# A nanobody against an Asaia SMP-30/gluconolactonase/LRE family protein

The starting design is a 122-residue nanobody that sits against a helix and neighbouring loops of an SMP-30/gluconolactonase/LRE family protein from Asaia. Every structure and effect described here is computed, and none comes from a binding experiment.

Target sequence, possibly one domain of the protein: MHPALIVVDIANGTQRRILADTIPVMPRRGFLAVLDGRASRYDPDHPTMAQAGANGIGLSADQQTLFWQPLTSRELYSAPTTVLADPKATETEIEFSVKDEGEAGMGDGMATAPDGRLFLTDIERHGILVRAPDGTISVVAHDPRLIAPDGLAYSNNTLYATIGQWSRQPAFHGGVNKEQRPWLLVRIAVPPPAP

Starting nanobody: DVQLVESGGGSVQAGGSLRLSCAASGRTLDISAMAWFRQAPGKEREFVVAIDLRTGKPSYADSVKGRFTISVDNAKDTVYLQMNSLKPEDTAVYYCAALSERRRTGRSSMYWGLGTQVTVSS

The two are predicted to dock like this:
Amino acid sequence: MHPALIVVDIANGTQRRILADTIPVMPRRGFLAVLDGRASRYDPDHPTMAQAGANGIGLSADQQTLFWQPLTSRELYSAPTTVLADPKATETEIEFSVKDEGEAGMGDGMATAPDGRLFLTDIERHGILVRAPDGTISVVAHDPRLIAPDGLAYSNNTLYATIGQWSRQPAFHGGVNKEQRPWLLVRIAVPPPAP
Amino acid sequence: DVQLVESGGGSVQAGGSLRLSCAASGRTLDISAMAWFRQAPGKEREFVVAIDLRTGKPSYADSVKGRFTISVDNAKDTVYLQMNSLKPEDTAVYYCAALSERRRTGRSSMYWGLGTQVTVSS
């Protein structure tokens, strides 16, 4: 497995792998997640979670910052889009452009609002977080029915989240399928930004 | 955990040379790359040069290629920037940066020095 970010020039179809095998895109070694009340790497006879690198991505409202998270990590990273998209930028220049934004939960999906807020799924805690433009993180939603929320979209003061239940698949429960029909798309009203 | 101290800045006439140093101290064994950035008054901080300490491979911004050279002192965690053929547009505060990667924890951090002034007069 060689995690990376992939940059595609849509106009000419060229692509580049950047940050390949670097810490900001790699899974955290020895990562343990608590999913539906169960530690995922605690079953030595049935390893319950593949290590997965960079997964969720989100673009800031002004399109100057890309955010991303490795799936098996609680760390949020960012970098300037101008550096990431520059085909002349060297690997080391790109590495120096990456900011460690700190812990933001174990996230899968992201969405941005025009006001600069970044919304993140929080798989371990059955919730949705918001990161304010100053970097502070708070909870927008917490509900036991938010089981492995994986996709997010934002429109008109509303979040839309897909509830994929991947944490209830047999691999996470000793071979027993705990998924419950139906799969959900939920709407979550979001307060307007503070003045 | 890592402290960076720049030195060697000063004033020089256009066409002249300066040599900057950046000494790293503290937890230096985890440093994987070092770089120089610069910031002129009223401008954004910009990349100048980096060196991958694992491979020794440098990377230069186009604006300084051929005029600036980065090097590393063996076993002392010090990088140098030799600046030749200096131009007035090279006037800036020059900042040293270090990328620290702790493989045991899977964490990375970036450290910055306080900067050293370089002034190039015509």
């Amino acid at each position: 497995m060689h995690p990376a970010l992939i940059v595609v020039d849509i106009a000419n179809g060229t692509q580049r792998r950047i940050l390949a095998d670097t810490i900001p895109v790699m899974p955290r070694r020895g990562f343990l997640a608590v999913l539906d009340g169960r530690a995922s790497r605690y079953d030595p006879d049935h390893p319950t979670m593949a290590q997965a690198g960079a997964n969720g991505i989100g673009l800031s409202a002004d399109q100057q910052t890309l955010f991303w998270q490795p799936l098996t990590s609680r760390e949020l990273y960012s970098a300037p889009t101008t550096v990431l998209a520059d085909p002349k930028a060297t690997e080391t220049e790109i590495e120096f452009s990456v900011k460690d934004e700190g812990e933001a939960g174990m996230g899968d999906g992201m969405a941005t609002a025009p006001d600069g807020r970044l919304f993140l799924t929080d798989i371990e805690r059955h919730g949705i977080l918001v990161r304010a433009p100053d970097g502070t993180i708070s909870v927008v939603a917490h509900d036991p029915r938010l089981i492995a929320p994986d996709g997010l979209a934002y429109s008109n003061n509303t979040l839309y989240a897909t509830i994929g239940q991947w944490s209830r698949q047999p691999a996470f429960h000793g071979g027993v399928n705990k998924e419950q029909r139906p799969w959900l798309l939920v709407r979550i009203a979001v307060p307007p930004p503070a003045p | 955990d890592v402290q960076l101290v720049e030195s060697g800045g000063g004033s020089v006439q256009a066409g002249g040379s300066l040599r900057l140093s950046c000494a790293a101290s503290g937890r230096t064994l985890d440093i994987s790359a070092m770089a120089w950035f610069r910031q002129a008054p009223g401008k954004e901080r910009e990349f100048v040069v980096a060196i991958d300490l694992r491979t020794g491979k440098p990377s230069y911004a186009d604006s300084v290629k051929g005029r600036f050279t980065i090097s590393v002192d063996n076993a002392k965690d010090t990088v140098y920037l030799q600046m030749n053929s200096l131009k007035p547009e090279d006037t800036a505060v020059y900042y040293c940066a270090a990328l620290s990667e702790r493989r045991r924890t899977g964490r990375s951090s970036m450290y910055w020095g306080l900067g050293t002034q370089v002034t190039v007069s015509s």

Residues are numbered sequentially along each chain, without an antibody numbering scheme. The nanobody surrounds the target's helical Phe96 with Ala33, Ala35, Phe37, Ala50, Ala97, Leu99 and Met110. Its Phe47 lies against the target's Glu93, its Ser59 hydrogen-bonds to Thr90, and its CDR3 loop reaches across to Ile23.

Each mutant is built on the running best and compared with it. Substitutions always refer to the nanobody.

## CDR3 and the pocket around the target's Phe96

What happens with Ala35Pro in CDR1 and Gly106Ile in CDR3?

Prediction: The mutant comes out far behind, with no reliable bound structure. Ala35 originally touches the target's Phe96, while Gly106 only grazes Ile23. Proline removes a backbone hydrogen-bond donor and isoleucine restricts a flexible loop, so either could be responsible.

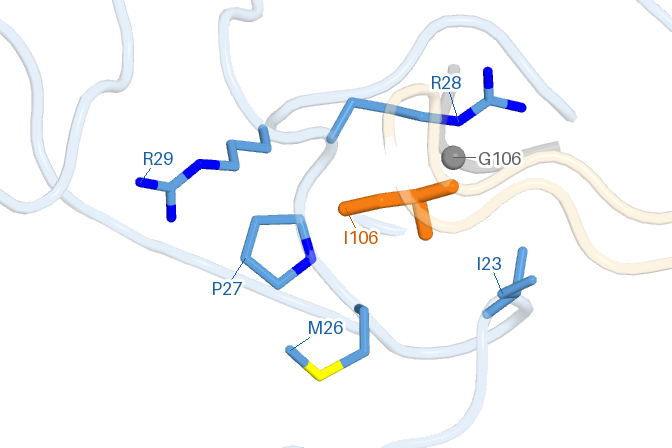
Gly106Ile near the target's Ile23, Pro27 and Arg28, with the old residue in gray, the new one in orange and target residues in blue. The close-ups each come from a single predicted structure, whose polar contacts are dashed; the text counts only contacts that most of the models share.

How does Arg54Lys in CDR2 fare alongside Gly106Tyr?

Prediction: The pair is neutral, and the starting design stays. Arg54 merely brushes the target's Glu95, and lysine makes no lasting contact. Tyr106 lies against the target's Arg28 and Arg29, as aromatic rings often do, but with no net benefit.

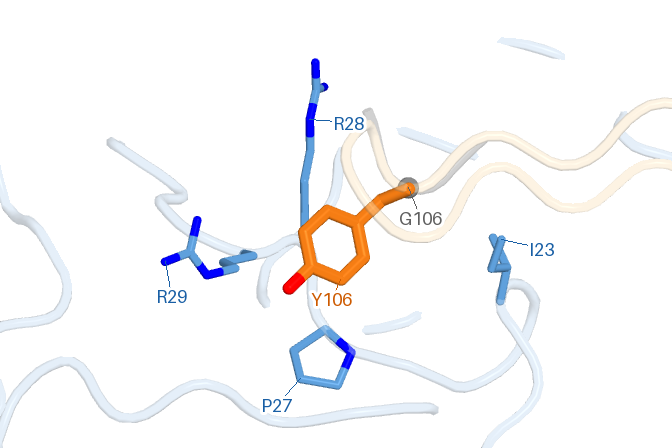
Gly106Tyr beside the target's Ile23, Arg28 and Arg29.

What about Thr105Val and Met110Val, both in CDR3?

Prediction: The modelled interface improves, making this the running best. Thr105 hardly touches the target's Arg28, whereas Val105 forms a backbone hydrogen bond to it. Val110 keeps methionine's contact with the target's Phe96 using a shorter, less flexible side chain, which may cost less to hold in place. The gain belongs to the pair, and comes despite losing Ala50's contact with Phe96 and Ser59's hydrogen bond to Thr90.

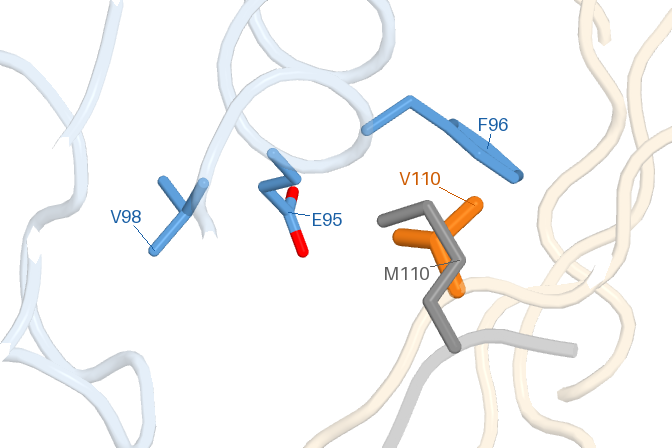
Met110Val next to the target's Glu95, Phe96 and Val98.

What do Ala33His in CDR1 and Ala97Thr in CDR3 do?

Prediction: Predicted binding is weaker. Both positions still touch the target's Phe96, and His33 also reaches Thr92, but the nanobody's Ser59 slips off Thr90. Larger, more polar side chains may be poor replacements for methyl groups around a hydrophobic ring.

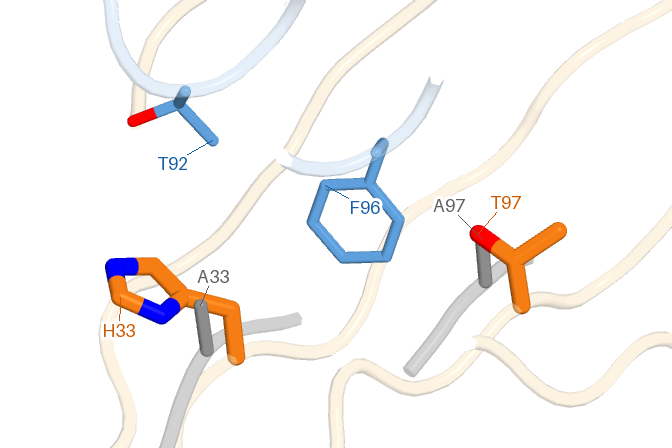
Ala33His and Ala97Thr with the target's Thr92 and Phe96.

What follows from Ala50Gln in CDR2 together with Gly106Leu?

Prediction: The modelled interface deteriorates sharply, leaving no dependable pose. In the running best, Ala50 rests on the target's Thr92 and Gly106 skims Ile23 and Tyr77. Since a design with tyrosine at 106 holds up, crowding at 50 is the likelier cause, though the two substitutions are not separated.

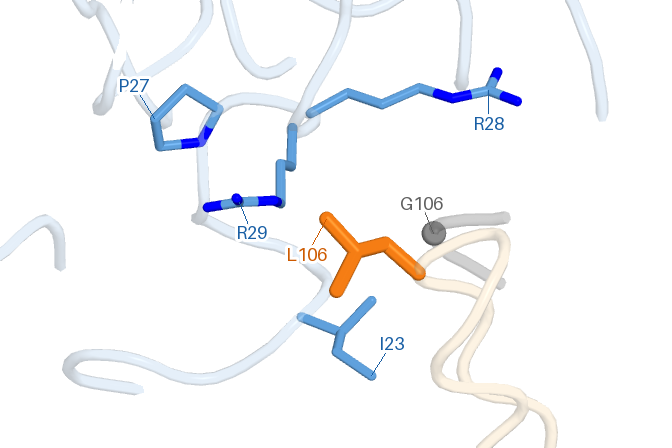
Gly106Leu near the target's Ile23, Pro27, Arg28 and Arg29.

## Along the target's helix

How do Ser32Lys in CDR1 and Asp52Glu in CDR2 perform?

Prediction: This mutant comes out ahead, and both substitutions are carried forward. Neither original residue has a stable target contact. Lys32 now forms a salt bridge with the target's Glu95, and Glu52, one methylene longer than aspartate, hydrogen-bonds to Thr92. Extra reach and complementary chemistry plausibly outweigh the loss of the salt bridge from the nanobody's Arg107 to Glu75, although neither substitution is tested alone.

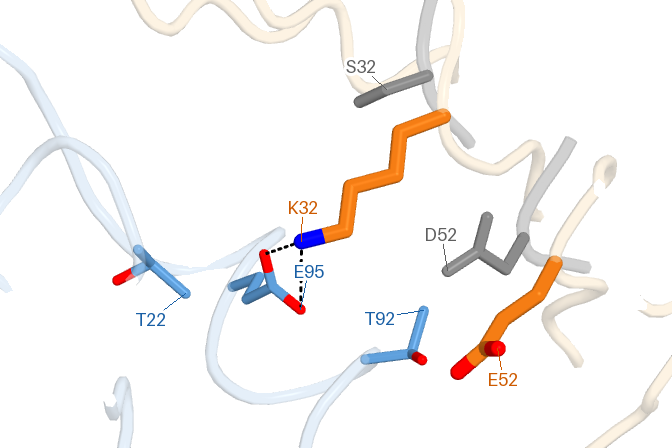
Ser32Lys and Asp52Glu with the target's Thr22, Thr92 and Glu95.

What is the effect of Ala97Met by itself?

Prediction: It is strongly deleterious, and no convincing complex forms in the model. Ala97 sits directly against the target's Phe96. Methionine is also hydrophobic, so size is the likely problem: it probably fills space the ring needs.

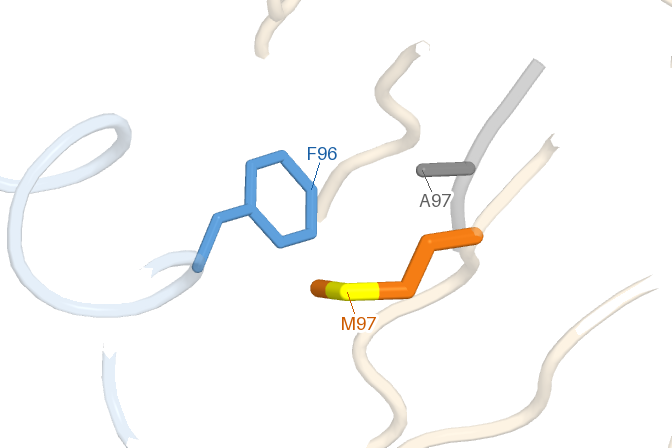
Ala97Met beside the target's Phe96.

Where do Leu99Gln and Arg104Lys, both in CDR3, leave the design?

Prediction: It falls behind the running best. Leu99 packs against the target's Glu95 and Phe96, while glutamine keeps the ring contact and hydrogen-bonds to Glu95. Lys104 gives up arginine's marginal contact with the target's Arg29. Position 99 is the more involved, suggesting that a hydrogen bond does not repay the loss of leucine's nonpolar surface.

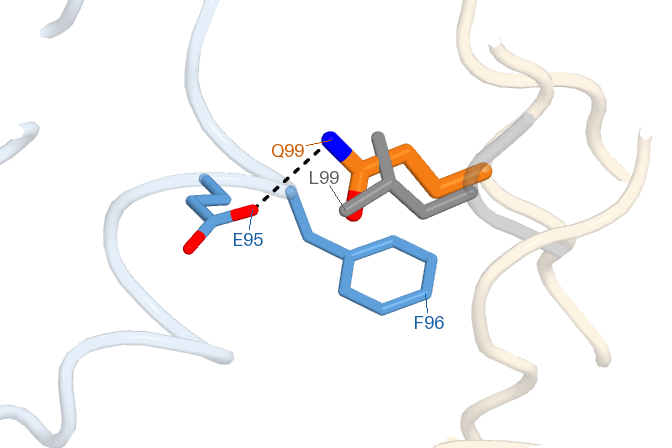
Leu99Gln with the target's Glu95 and Phe96.

And Glu52Tyr combined with Leu99His?

Prediction: Binding is expected to be weaker. Tyr52 hydrogen-bonds to the target's Glu95 in place of Thr92, and His99 touches Glu95 and Phe96 as leucine does. A salt bridge that the running best makes between the nanobody's framework Asp62 and the target's Lys88 disappears. A polar residue at 99 again accompanies a setback, but tyrosine may share the blame.

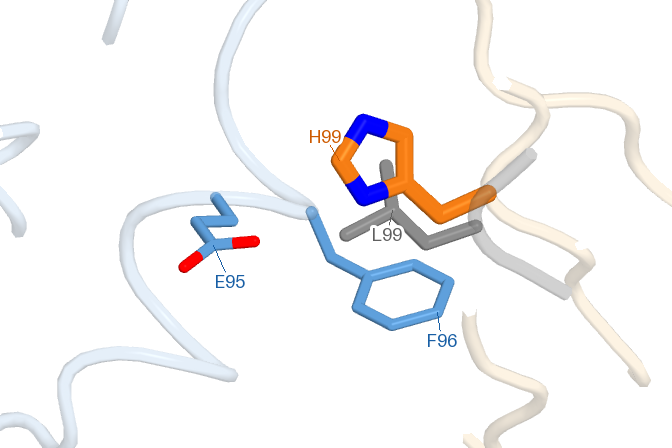
Leu99His against the target's Glu95 and Phe96.

## The target's loop around Ile23

What comes of Glu101Gln and Gly106Phe in CDR3?

Prediction: Predicted binding is essentially unchanged, so neither is kept. Gln101 retains the contact with the target's Ile23 and removes a negative charge near Glu95. Phe106 spreads across the target's Ile23, Met26, Pro27 and Arg28, where glycine barely reaches Ile23. Both changes look sensible, and the contacts do not explain why they bring no gain.

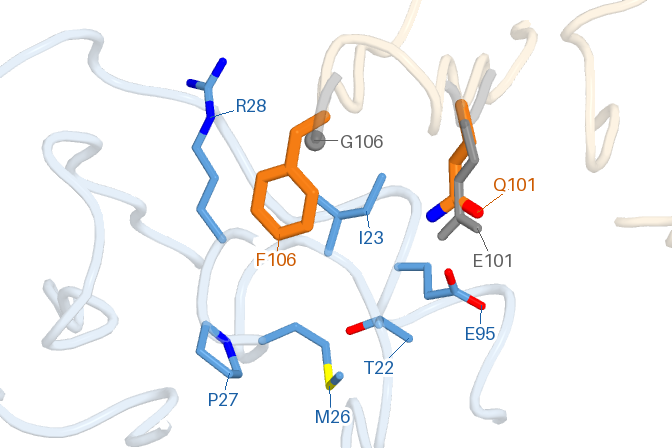
Glu101Gln and Gly106Phe with the target's Ile23, Met26, Pro27, Arg28 and Glu95.

## Facing the target's Thr92 and Phe96

How does the nanobody respond to Ala35Val alone?

Prediction: The substitution is severely deleterious, and the model finds no trustworthy pose. Alanine's methyl group already meets the target's Phe96. Valine adds just two carbons, but branches next to the backbone, where there is apparently no spare room.

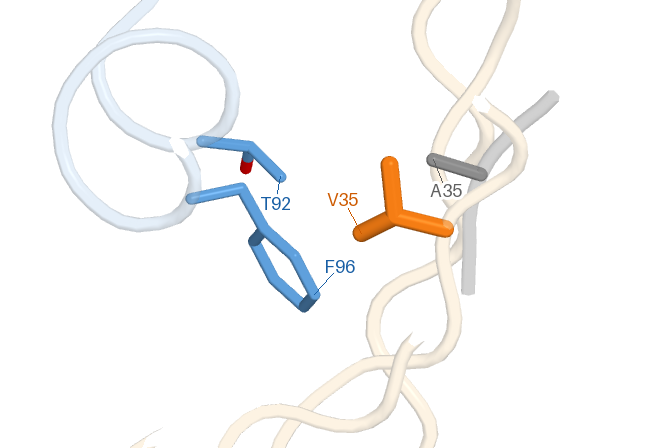
Ala35Val near the target's Thr92 and Phe96.

What about Ala50Met with Glu52His?

Prediction: The mutant lands far behind. Met50 keeps the contact with the target's Thr92 and adds Phe96, while His52 loses the hydrogen bond to Thr92. The nanobody's Phe47, Ser59 and Asp62 let go of Glu93, Thr90 and Lys88, as its Leu99 gains Thr92 and its Arg107 gains Glu75 and Tyr77. Such widespread change suggests that the nanobody is pushed into a poorer seating.

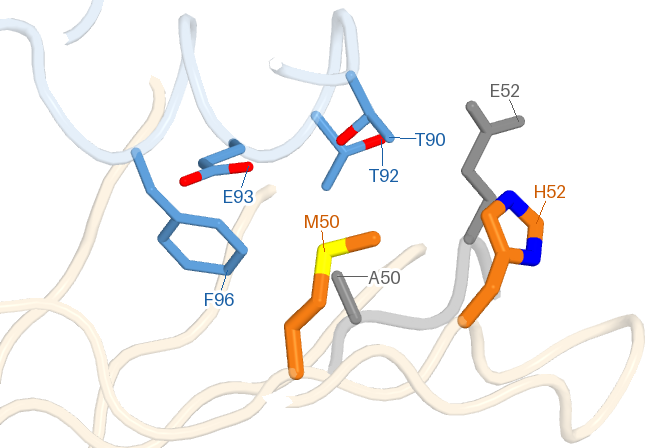
Ala50Met and Glu52His with the target's Thr90, Thr92, Glu93 and Phe96.

What does Ala50Val do on its own?

Prediction: Modelled binding is much weaker. Valine touches the target's Phe96 instead of Thr92, and the nanobody's Ser59 and Glu101 leave Thr90 and Ile23. Its Arg107 gains a salt bridge to Glu75 and a backbone hydrogen bond to Tyr77, without rescuing the design. Even modest bulk at 50 seems to shift the whole binder.

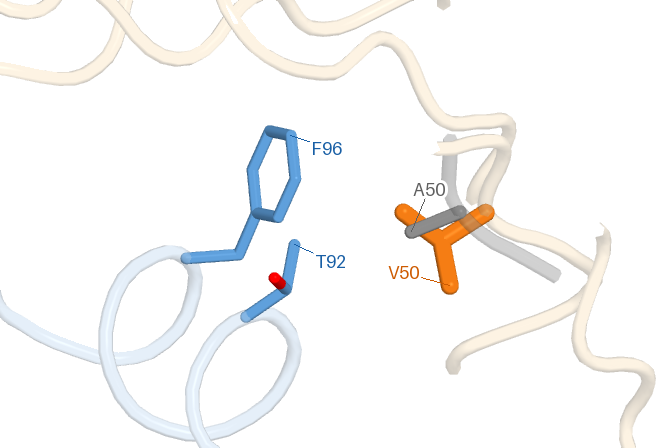
Ala50Val beside the target's Thr92 and Phe96.

## Between the target's loop and helix

How does Ser108His in CDR3 turn out?

Prediction: It is beneficial and joins the running best. Serine touches only the target's Ile23. Histidine packs against Ile23, Pro24 and Val98, and hydrogen-bonds to the backbone of Glu95 and Val98. This single substitution earns the credit, probably because its ring offers both a flat face for nonpolar neighbours and nitrogens for backbone partners.

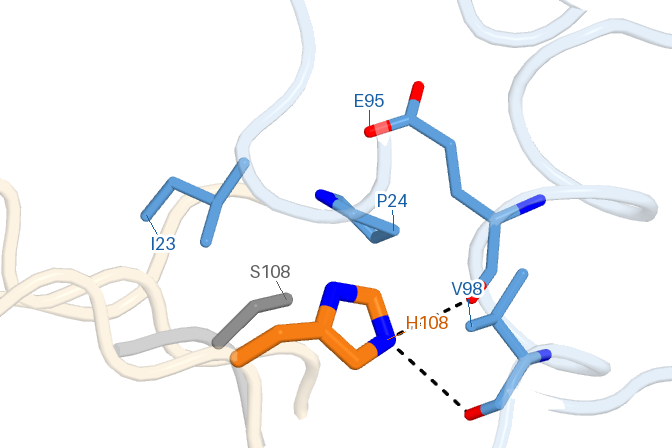
Ser108His among the target's Ile23, Pro24, Glu95 and Val98.

## Around the target's Thr90 and Thr92

What happens with Ala35Gly and, in CDR2, Ser59Asp?

Prediction: The mutant is about level with the running best and is not adopted. Gly35 almost loses touch with the target's Phe96, while the nanobody's Ala50 regains it. Asp59 still rests on the target's Thr90 but moves its hydrogen bond from there to Thr92. The Glu52 bond to Thr92 and the Asp62 bridge to Lys88 are lost, so gains and losses may simply cancel.

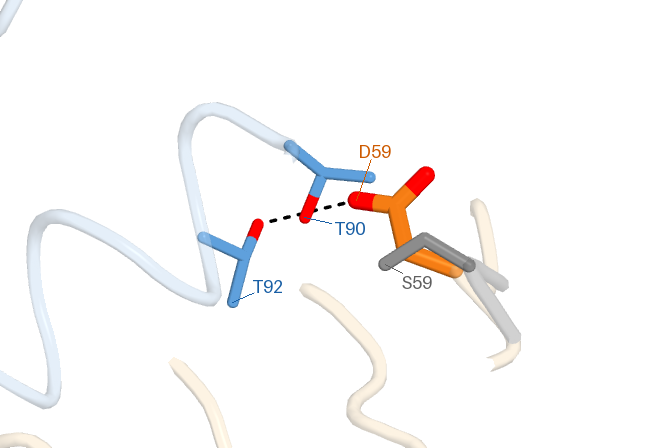
Ser59Asp next to the target's Thr90 and Thr92.

What is the result of Ala50Arg?

Prediction: The modelled interface deteriorates. Arginine keeps alanine's contact with the target's Thr92, hydrogen-bonds to it and forms a salt bridge with Glu95. The nanobody's Phe37 and Phe47 also gain contacts on the helix, but its Ala33 loses Phe96, Glu52 loses its bond to Thr92, and Ser59 leaves Thr90. Favourable charge may soften the cost of bulk here without erasing it.

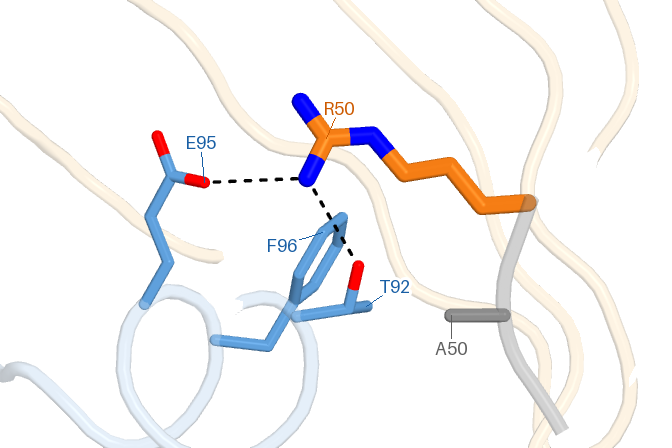
Ala50Arg with the target's Thr92, Glu95 and Phe96.

## What this target wants from a binder

The best design overall carries Ser32Lys, Asp52Glu, Thr105Val, Ser108His and Met110Val. It comes out far ahead of the start in the prediction, with a confidently modelled interface.

Final nanobody: DVQLVESGGGSVQAGGSLRLSCAASGRTLDIKAMAWFRQAPGKEREFVVAIELRTGKPSYADSVKGRFTISVDNAKDTVYLQMNSLKPEDTAVYYCAALSERRRVGRHSVYWGLGTQVTVSS

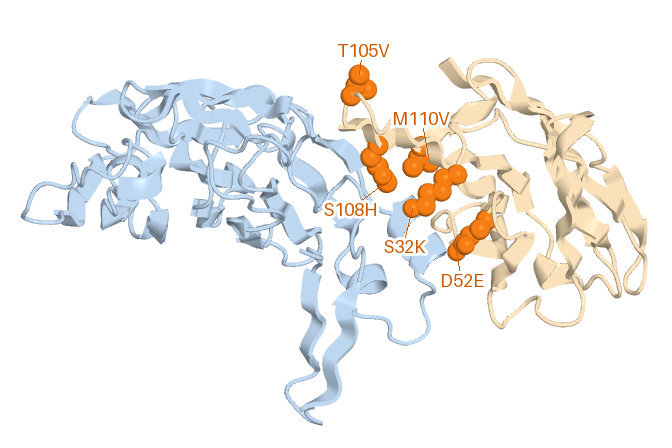
The whole final complex, with the target in pale blue, the nanobody in pale orange and the side chains that differ from the start as orange spheres.

The predictions favor a snug, nonpolar pocket for the target's Phe96, lined by the nanobody's Ala33, Ala35, Phe37, Ala97, Leu99 and Val110, with Ala50 close by on Thr92. Positions 35, 50 and 97 should stay small, since enlarging any one alone weakens predicted binding. The evidence for alanine at 33 and leucine at 99 comes only from paired substitutions.

Around that pocket, the predictions favor polar side chains that reach a partner on the target: Lys32 for Glu95, Glu52 for Thr92, Ser59 for Thr90 and Asp62 for Lys88. The clearest individual gain is histidine at 108, which links the target's Ile23 and Pro24 to the end of the helix.

What to avoid is added bulk or polarity in the pocket, even when it brings new contacts. Aromatic rings at 106 appear tolerated but show no predicted benefit in the pairs tried. Extra contacts seem most useful when they leave the fit around the target's Phe96 undisturbed.